# Side-chain substitutions in a minibinder against a bacterial four-helix bundle protein

The binder covered a mostly helical surface of a bacterial four-helix bundle protein, where aromatic and aliphatic side chains lay among charged ones and an exposed tyrosine projected from a loop. Two helices of the 89-residue minibinder supplied the contacts.

Target sequence: MNIWKEIMFAIDEVYKITSIFPKEEKYGIAMQMRRSAVSVASNVAEGCARYGKQEKIRFFTISKSSLSELDAQIEISFRLGFIKDNEYNQMIDKLERISCMLQGLINSQKKAKLLSCANT

Starting binder: SNEEIVELMKKVKRLIKLVVGDMELIAEAKKDTDSEDKKEYFKEMLKKDKVRLRFLVKFFKMLEPEDTGEEKVDLDEDLEKKVEDFLNN

Backbone model:
Amino acid sequence: MNIWKEIMFAIDEVYKITSIFPKEEKYGIAMQMRRSAVSVASNVAEGCARYGKQEKIRFFTISKSSLSELDAQIEISFRLGFIKDNEYNQMIDKLERISCMLQGLINSQKKAKLLSCANT
Amino acid sequence: SNEEIVELMKKVKRLIKLVVGDMELIAEAKKDTDSEDKKEYFKEMLKKDKVRLRFLVKFFKMLEPEDTGEEKVDLDEDLEKKVEDFLNN
């Protein structure tokens, strides 16, 4: 599934970007962003592991919430001057693509049984 | 395909390494601070990290092939020890 490729790329970018944040933020917003990014992945993983449609939708929805949290953290970091314009724009575009893919996963659970999230 | 599953397992293993590494950093920071507010903040981060780690490890094991010996991806011994230490404590 291409969603894993996009999520991993976003996580890599978050770790790269936050590595040069001011040291005062190492355990503040920098670490919070890393954890939000990883939560997108870990909740997709749990959703894929669950058998019930409602449980899958629940964890994919939690993943979307983690993505929204990361989006807010990126906005704050940009406004504080920690993120350059080009990195900000690239990251916002990536998060929007992942959001669409997560919604696609949620919608697909409403219409069909899927094992495909583990196989893609 | 089997190749796609192997590549996904590699990605998930990399995520597990990232989470364990961050948990080690937070555990050390918690140990080093005298501030009770900061200790509680780090304690809550570790609790959430444990959930993330548990989900990723569960998924990693779900992806393991049942009947093939080809192109195995597994957690190395060192990483597996760290995972067990964090998940069981």

All structures were computed, and every effect on binding reflects a prediction model's judgment of the interface rather than a measurement. Each variant was built from and compared with the best design so far, the current lead. Its substitutions were carried forward only if it outperformed that lead.

## p.Leu25Met

Predicted affinity was higher with p.Leu25Met in the first helix. Leucine had only grazed target Tyr27, whereas methionine lay against both Tyr27 and Lys26. Its longer, flexible chain may have reached this edge of the site more easily, although contacts also shifted elsewhere. The variant became the current lead.

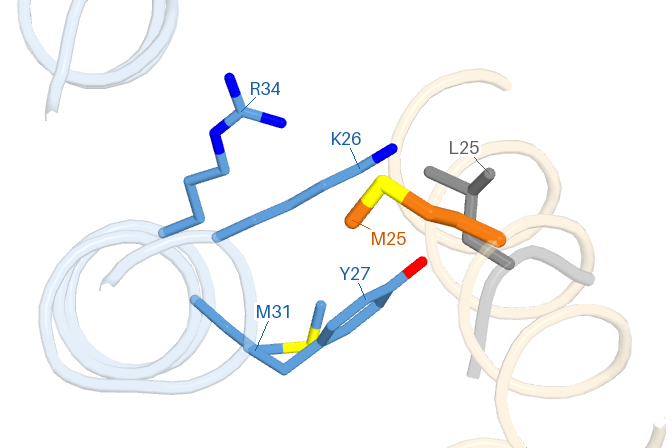
The p.Leu25Met substitution near target Lys26 and Tyr27, with the old side chain gray, the new one orange and target residues blue. Only one of the repeated predictions is pictured each time, with dashes for its possible hydrogen bonds; the description keeps to bonds found in a majority of the models.

## p.Asp49Phe and p.Arg52Ala

The modelled interface improved with p.Asp49Phe and p.Arg52Ala, both in the second helix. Aspartate had formed a salt bridge with target Arg35, while phenylalanine rested against Arg35 and Met31. Alanine gave up arginine's hydrogen bonds to target Ser39 and Ser42, and just brushed Val38 and Ser42. Nonpolar contact may have outweighed the lost polar bonds, but this variant could not apportion the credit. Both substitutions entered the current lead.

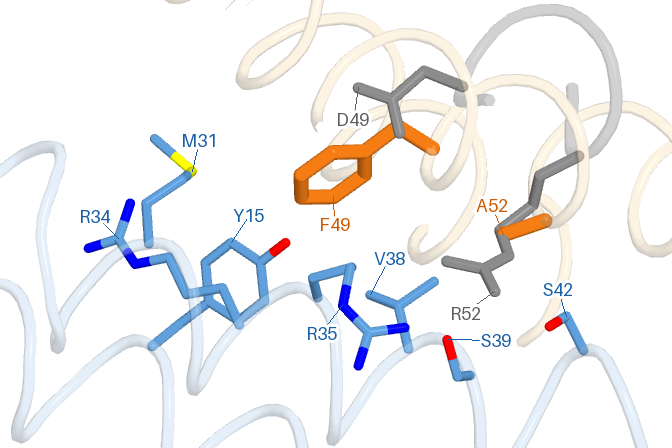
The p.Asp49Phe and p.Arg52Ala substitutions beside target Met31, Arg35, Val38, Ser39 and Ser42.

## p.Ala52Arg

Restoring arginine alone, p.Ala52Arg, lowered predicted affinity. It touched more of the target than alanine had and hydrogen-bonded to the backbone of target Arg35, but it brought two positive charges together. Binder Met45 also lost contact with target Gln32 and Arg35. Repulsion or crowding plausibly cost more than the new contacts returned, and alanine stayed.

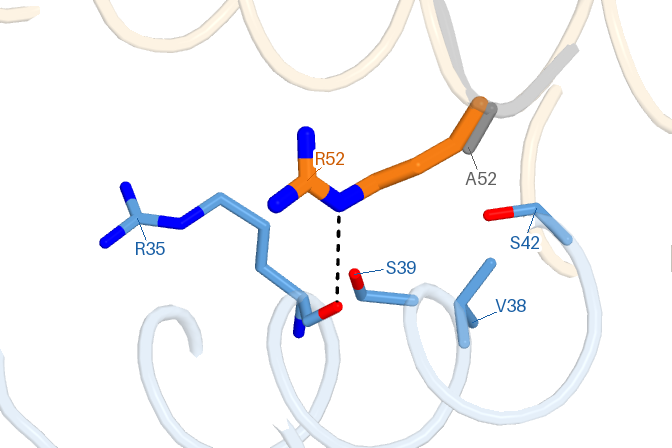
The p.Ala52Arg substitution among target Arg35, Val38, Ser39 and Ser42.

## p.Arg14Lys

Predicted binding was essentially unchanged by p.Arg14Lys in the first helix. Lysine preserved the salt bridge to target Asp12, suggesting that either positive side chain could serve.

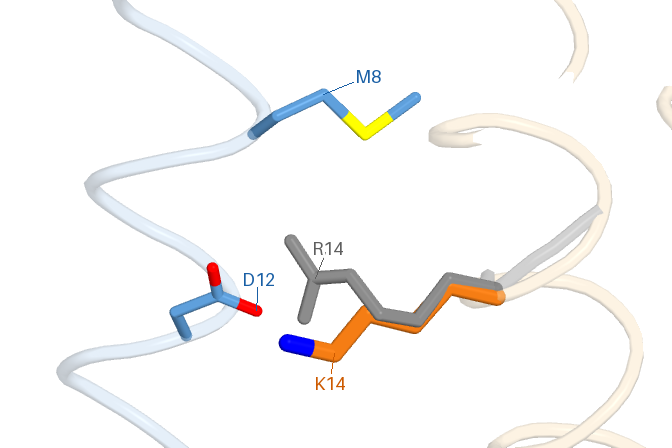
The p.Arg14Lys substitution near target Met8 and Asp12.

## p.Leu15Ile and p.Phe49Asp

With p.Leu15Ile and p.Phe49Asp, the binder was far less likely to bind, by the model. In the first helix, isoleucine kept leucine's contacts with target Met8 and Ile11. Aspartate regained the salt bridge to target Arg35 but lost Met31. Removal of the aromatic ring was the more visible cause, though a cost from isoleucine's different branching could not be excluded.

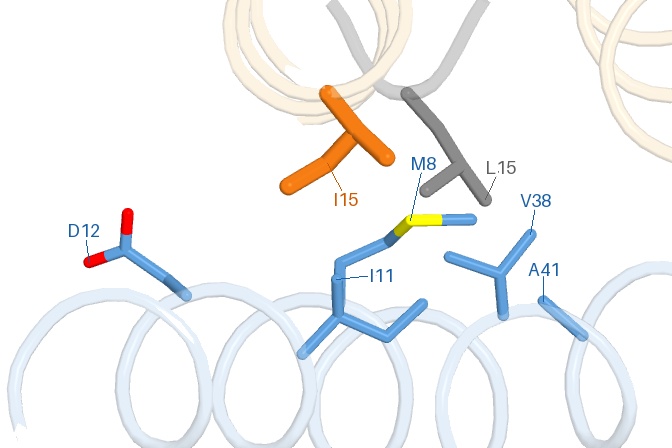
The p.Leu15Ile substitution near target Met8, Ile11 and Val38.

## p.Asp22Tyr

The modelled interface deteriorated sharply with p.Asp22Tyr. This first-helix aspartate had hydrogen-bonded to target Tyr15, touched Met31 and formed a salt bridge with Arg34. The variant could not be placed reliably on the target, so its contacts were unknown. A bulky, neutral ring would forfeit the charge pair and might not fit the space.

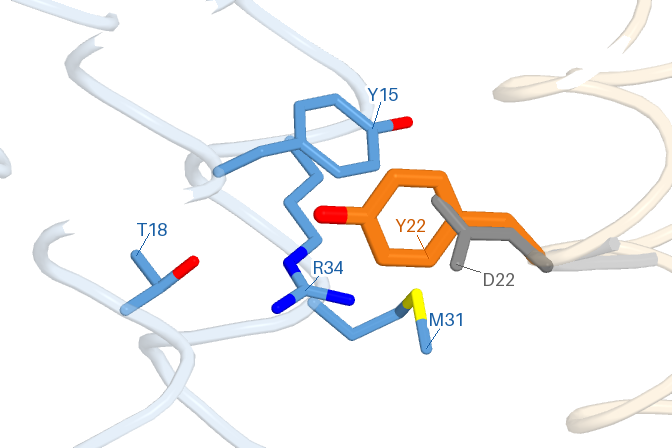
The p.Asp22Tyr variant laid onto the earlier design's pose, beside target Tyr15, Met31 and Arg34.

## p.Lys11Ile and p.Ala52Arg

Combining p.Lys11Ile with p.Ala52Arg reduced predicted binding. Isoleucine, in the first helix, touched target Met8 as lysine had. Arginine hydrogen-bonded to target Ser39 but again approached the positive Arg35, and binder Met45 lost the same contacts as before. Since arginine had been unfavorable alone, it probably explained the decline.

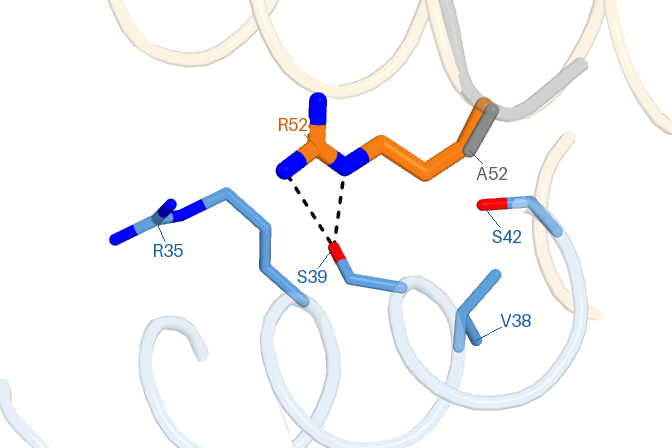
The p.Ala52Arg substitution with target Arg35, Val38, Ser39 and Ser42.

## p.Phe55Ser

Predicted affinity held about level with p.Phe55Ser in the second helix. The ring had lain across Ser42, Glu46 and Phe59 of the target. Serine kept the Ser42 contact and hydrogen-bonded to Glu46, so this partly polar patch apparently did not require an aromatic partner.

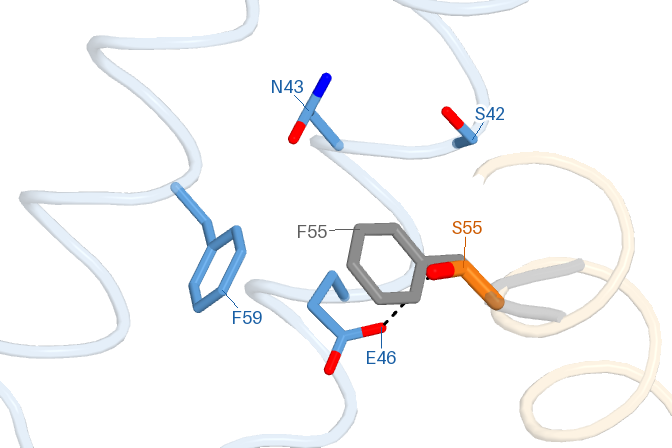
The p.Phe55Ser substitution facing target Ser42, Glu46 and Phe59.

## p.Arg14Lys and p.Phe55Ser

Together, p.Arg14Lys and p.Phe55Ser left predicted binding much as it was. Lysine again paired with target Asp12, and serine with target Glu46. Two individually neutral substitutions stayed neutral in combination.

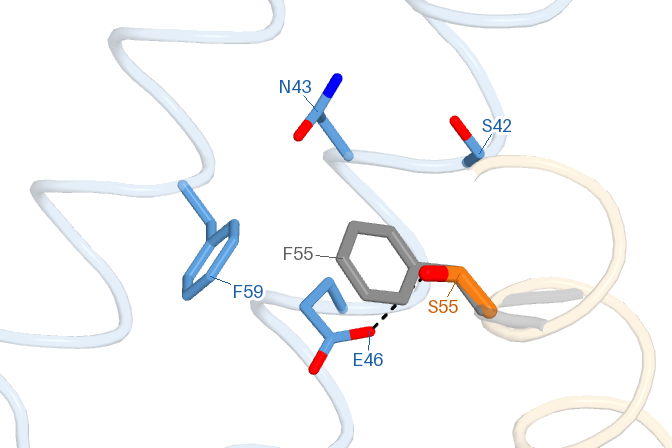
The p.Phe55Ser substitution near target Ser42, Asn43, Glu46 and Phe59.

## p.Glu64Gln

The p.Glu64Gln variant was about as likely to bind as the current lead, by the model. Neither side chain at this loop position made lasting contact with the target, which probably explained why removing the charge mattered so little.

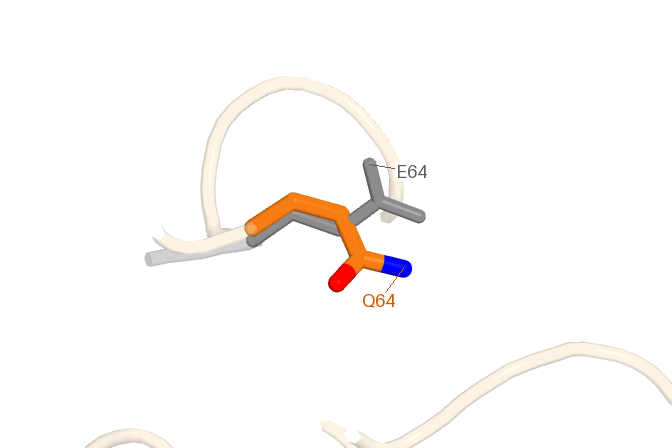
The p.Glu64Gln substitution, with no target residue close enough to be drawn.

## p.Tyr41Arg

Little changed in predicted affinity with p.Tyr41Arg in the second helix. Tyrosine had hydrogen-bonded to target Gln32 and the backbone of target Tyr27, whereas arginine found no steady partner. Binder Ile26 gained contact with Tyr27, perhaps compensating. The hydrogen bonds appeared dispensable.

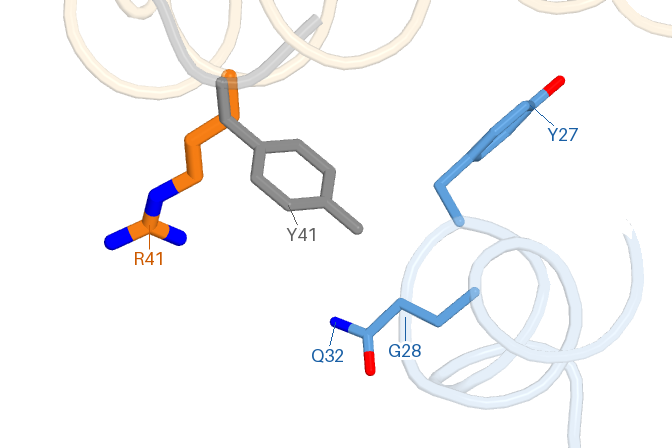
The p.Tyr41Arg substitution near target Tyr27, Gly28 and Gln32.

## p.Met25Ile

The modelled interface was comparable after p.Met25Ile. Isoleucine retained target Tyr27 but no longer reached Lys26, suggesting that the aromatic ring was the more useful partner for this position.

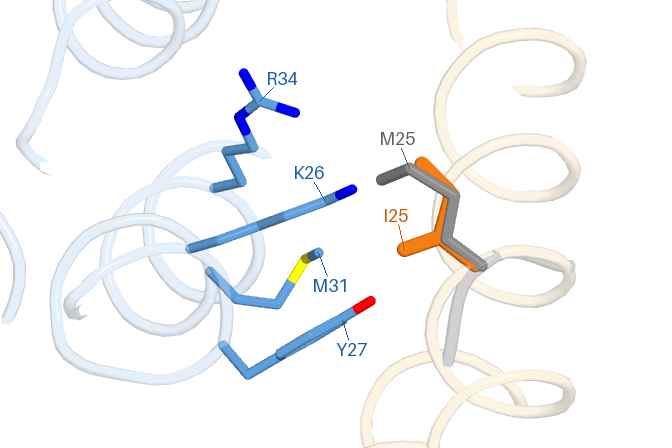
The p.Met25Ile substitution beside target Lys26 and Tyr27.

## p.Met62Tyr

Predicted binding neither rose nor fell appreciably with p.Met62Tyr, near the end of the second helix. Both side chains rested on target Ala49, and the ring found no additional partner.

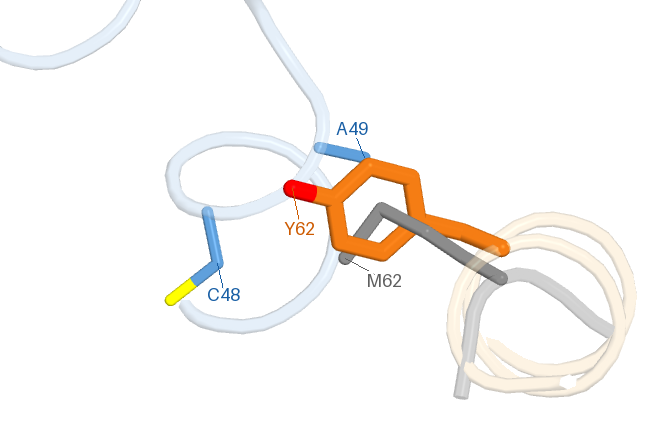
The p.Met62Tyr substitution near target Cys48 and Ala49.

## p.Phe55Asn and p.Phe59Gln

Predicted affinity was much lower with p.Phe55Asn and p.Phe59Gln. Asparagine kept only the contact with target Ser42. Binder Phe59, in the second helix, had nestled against target Trp4, Ala45 and Cys48, while glutamine reached only Ala45. Because position 55 had tolerated serine, placing a polar amide in the hydrophobic patch at position 59 was the likelier cause, though neither substitution was tested alone.

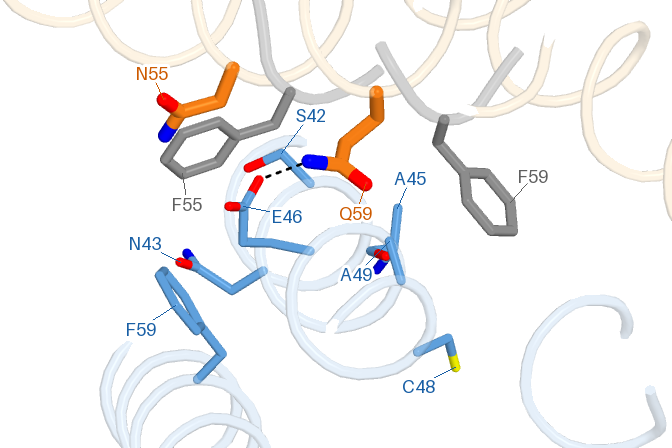
The p.Phe55Asn and p.Phe59Gln substitutions facing target Ser42, Ala45, Glu46 and Cys48.

## p.Tyr41Arg and p.Phe49Asp

Pairing p.Tyr41Arg with p.Phe49Asp greatly reduced predicted binding. No dependable bound arrangement emerged, so new contacts could not be read. The substitutions removed the hydrogen-bonding tyrosine and the ring that had covered target Met31 and Arg35. As p.Tyr41Arg alone had been neutral, suspicion again fell on losing binder Phe49.

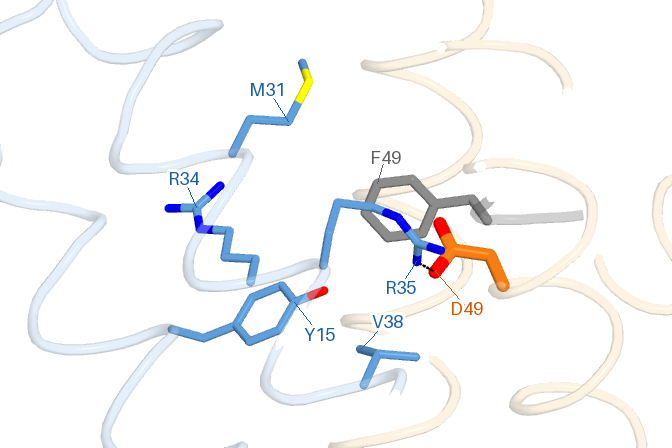
The p.Phe49Asp substitution near target Met31, Arg34 and Arg35.

## p.Leu8Tyr and p.Lys58Leu

The variant carrying p.Leu8Tyr and p.Lys58Leu was less likely to bind, by the model. Tyrosine, in the first helix, kept the contact with target Trp4 and added a hydrogen bond to the backbone of target Met1. In the second helix, lysine had formed a salt bridge with target Glu46, despite the nearby Arg50, whereas leucine made no lasting contact. The lost bridge was a plausible cause, but the two effects were not separated.

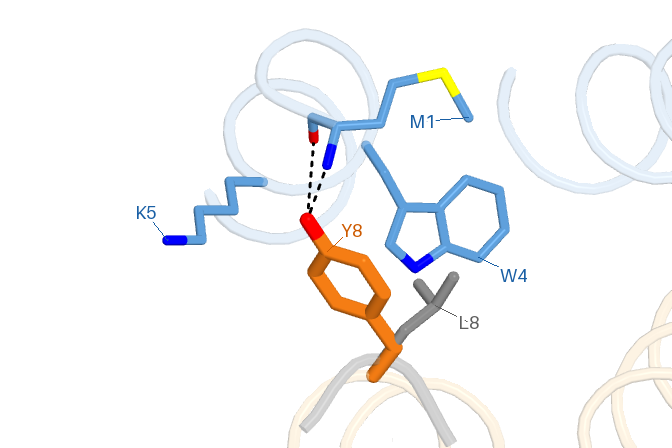
The p.Leu8Tyr substitution beside target Met1, Trp4 and Lys5.

## p.Met25Leu and p.Phe55Lys

Predicted affinity stayed similar with p.Met25Leu and p.Phe55Lys. Leucine only skimmed target Lys26 and Tyr27, while lysine lay along target Ser42 and Glu46 and hydrogen-bonded to Asn43. Either lysine offset the reversion or methionine's earlier advantage mattered less in this background.

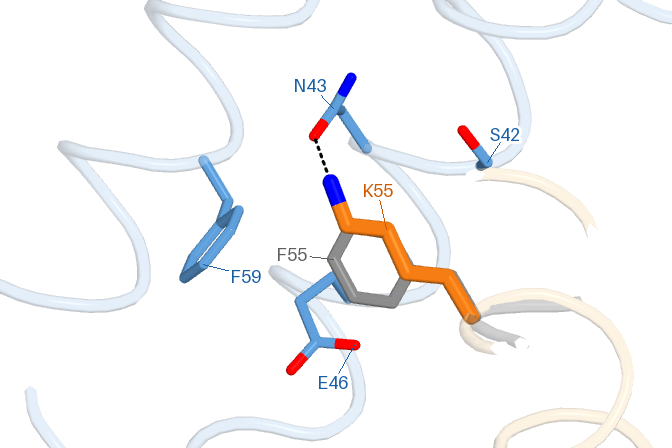
The p.Phe55Lys substitution near target Ser42, Asn43 and Glu46.

## p.Leu8Phe and p.Met45Trp

Enlarging two side chains through p.Leu8Phe and p.Met45Trp made no clear difference to predicted binding. Phenylalanine touched target Met8 as well as Trp4, and tryptophan, in the second helix, matched methionine's contacts with target Met31, Gln32 and Arg35. Binder Asp22 and Phe59 lost touch with target Met31 and Cys48, respectively, perhaps cancelling any gain.

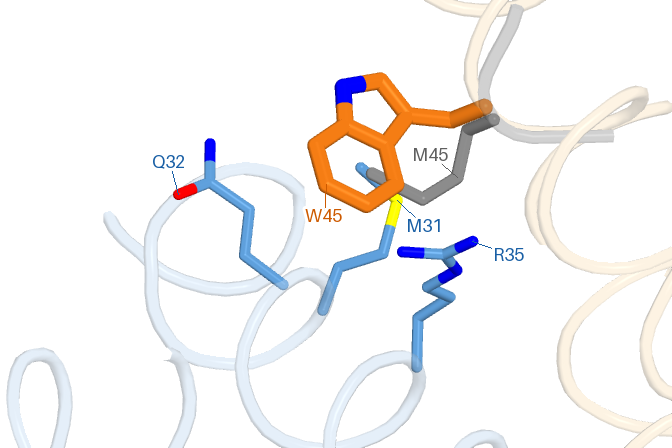
The p.Met45Trp substitution against target Met31, Gln32 and Arg35.

## The best design

The best design carried p.Leu25Met, p.Asp49Phe and p.Arg52Ala. Its interface was modelled with confidence, and its predicted affinity was higher than that of the starting binder.

Final binder: SNEEIVELMKKVKRLIKLVVGDMEMIAEAKKDTDSEDKKEYFKEMLKKFKVALRFLVKFFKMLEPEDTGEEKVDLDEDLEKKVEDFLNN

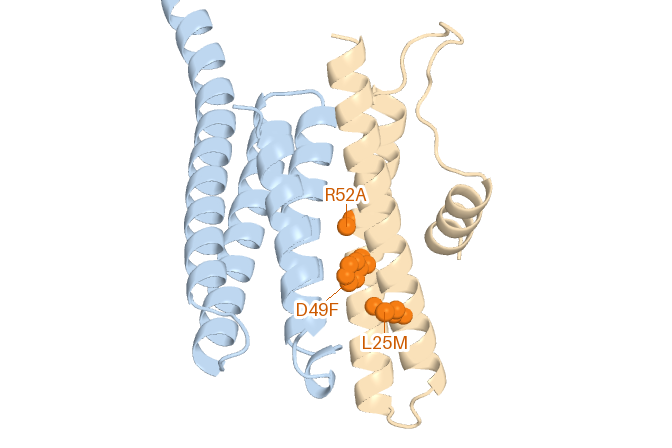
The whole final complex, with the target pale blue, the binder pale orange and side chains that differ from the start as orange spheres.

## What this target wanted from a binder

The predictions favored aromatic side chains at binder position 49, over target Met31 and Arg35, and position 59, against target Trp4, Ala45 and Cys48, although both preferences were inferred from paired substitutions. They favored aspartate at binder position 22, between target Tyr15 and Arg34, and a small residue at position 52.

Methionine or isoleucine suited binder position 25, beside target Tyr27. Arginine and lysine served equally at position 14, opposite target Asp12, and lysine at position 58 seemed worth keeping for target Glu46. Binder positions 41, 55, 62 and 64 each tolerated a change in chemistry.

The predictions argued against tyrosine at binder position 22, arginine at 52 and, less directly, polar replacements for the rings at 49 and 59. Extra hydrogen bonds or bulk did not by themselves ensure a better modelled interface.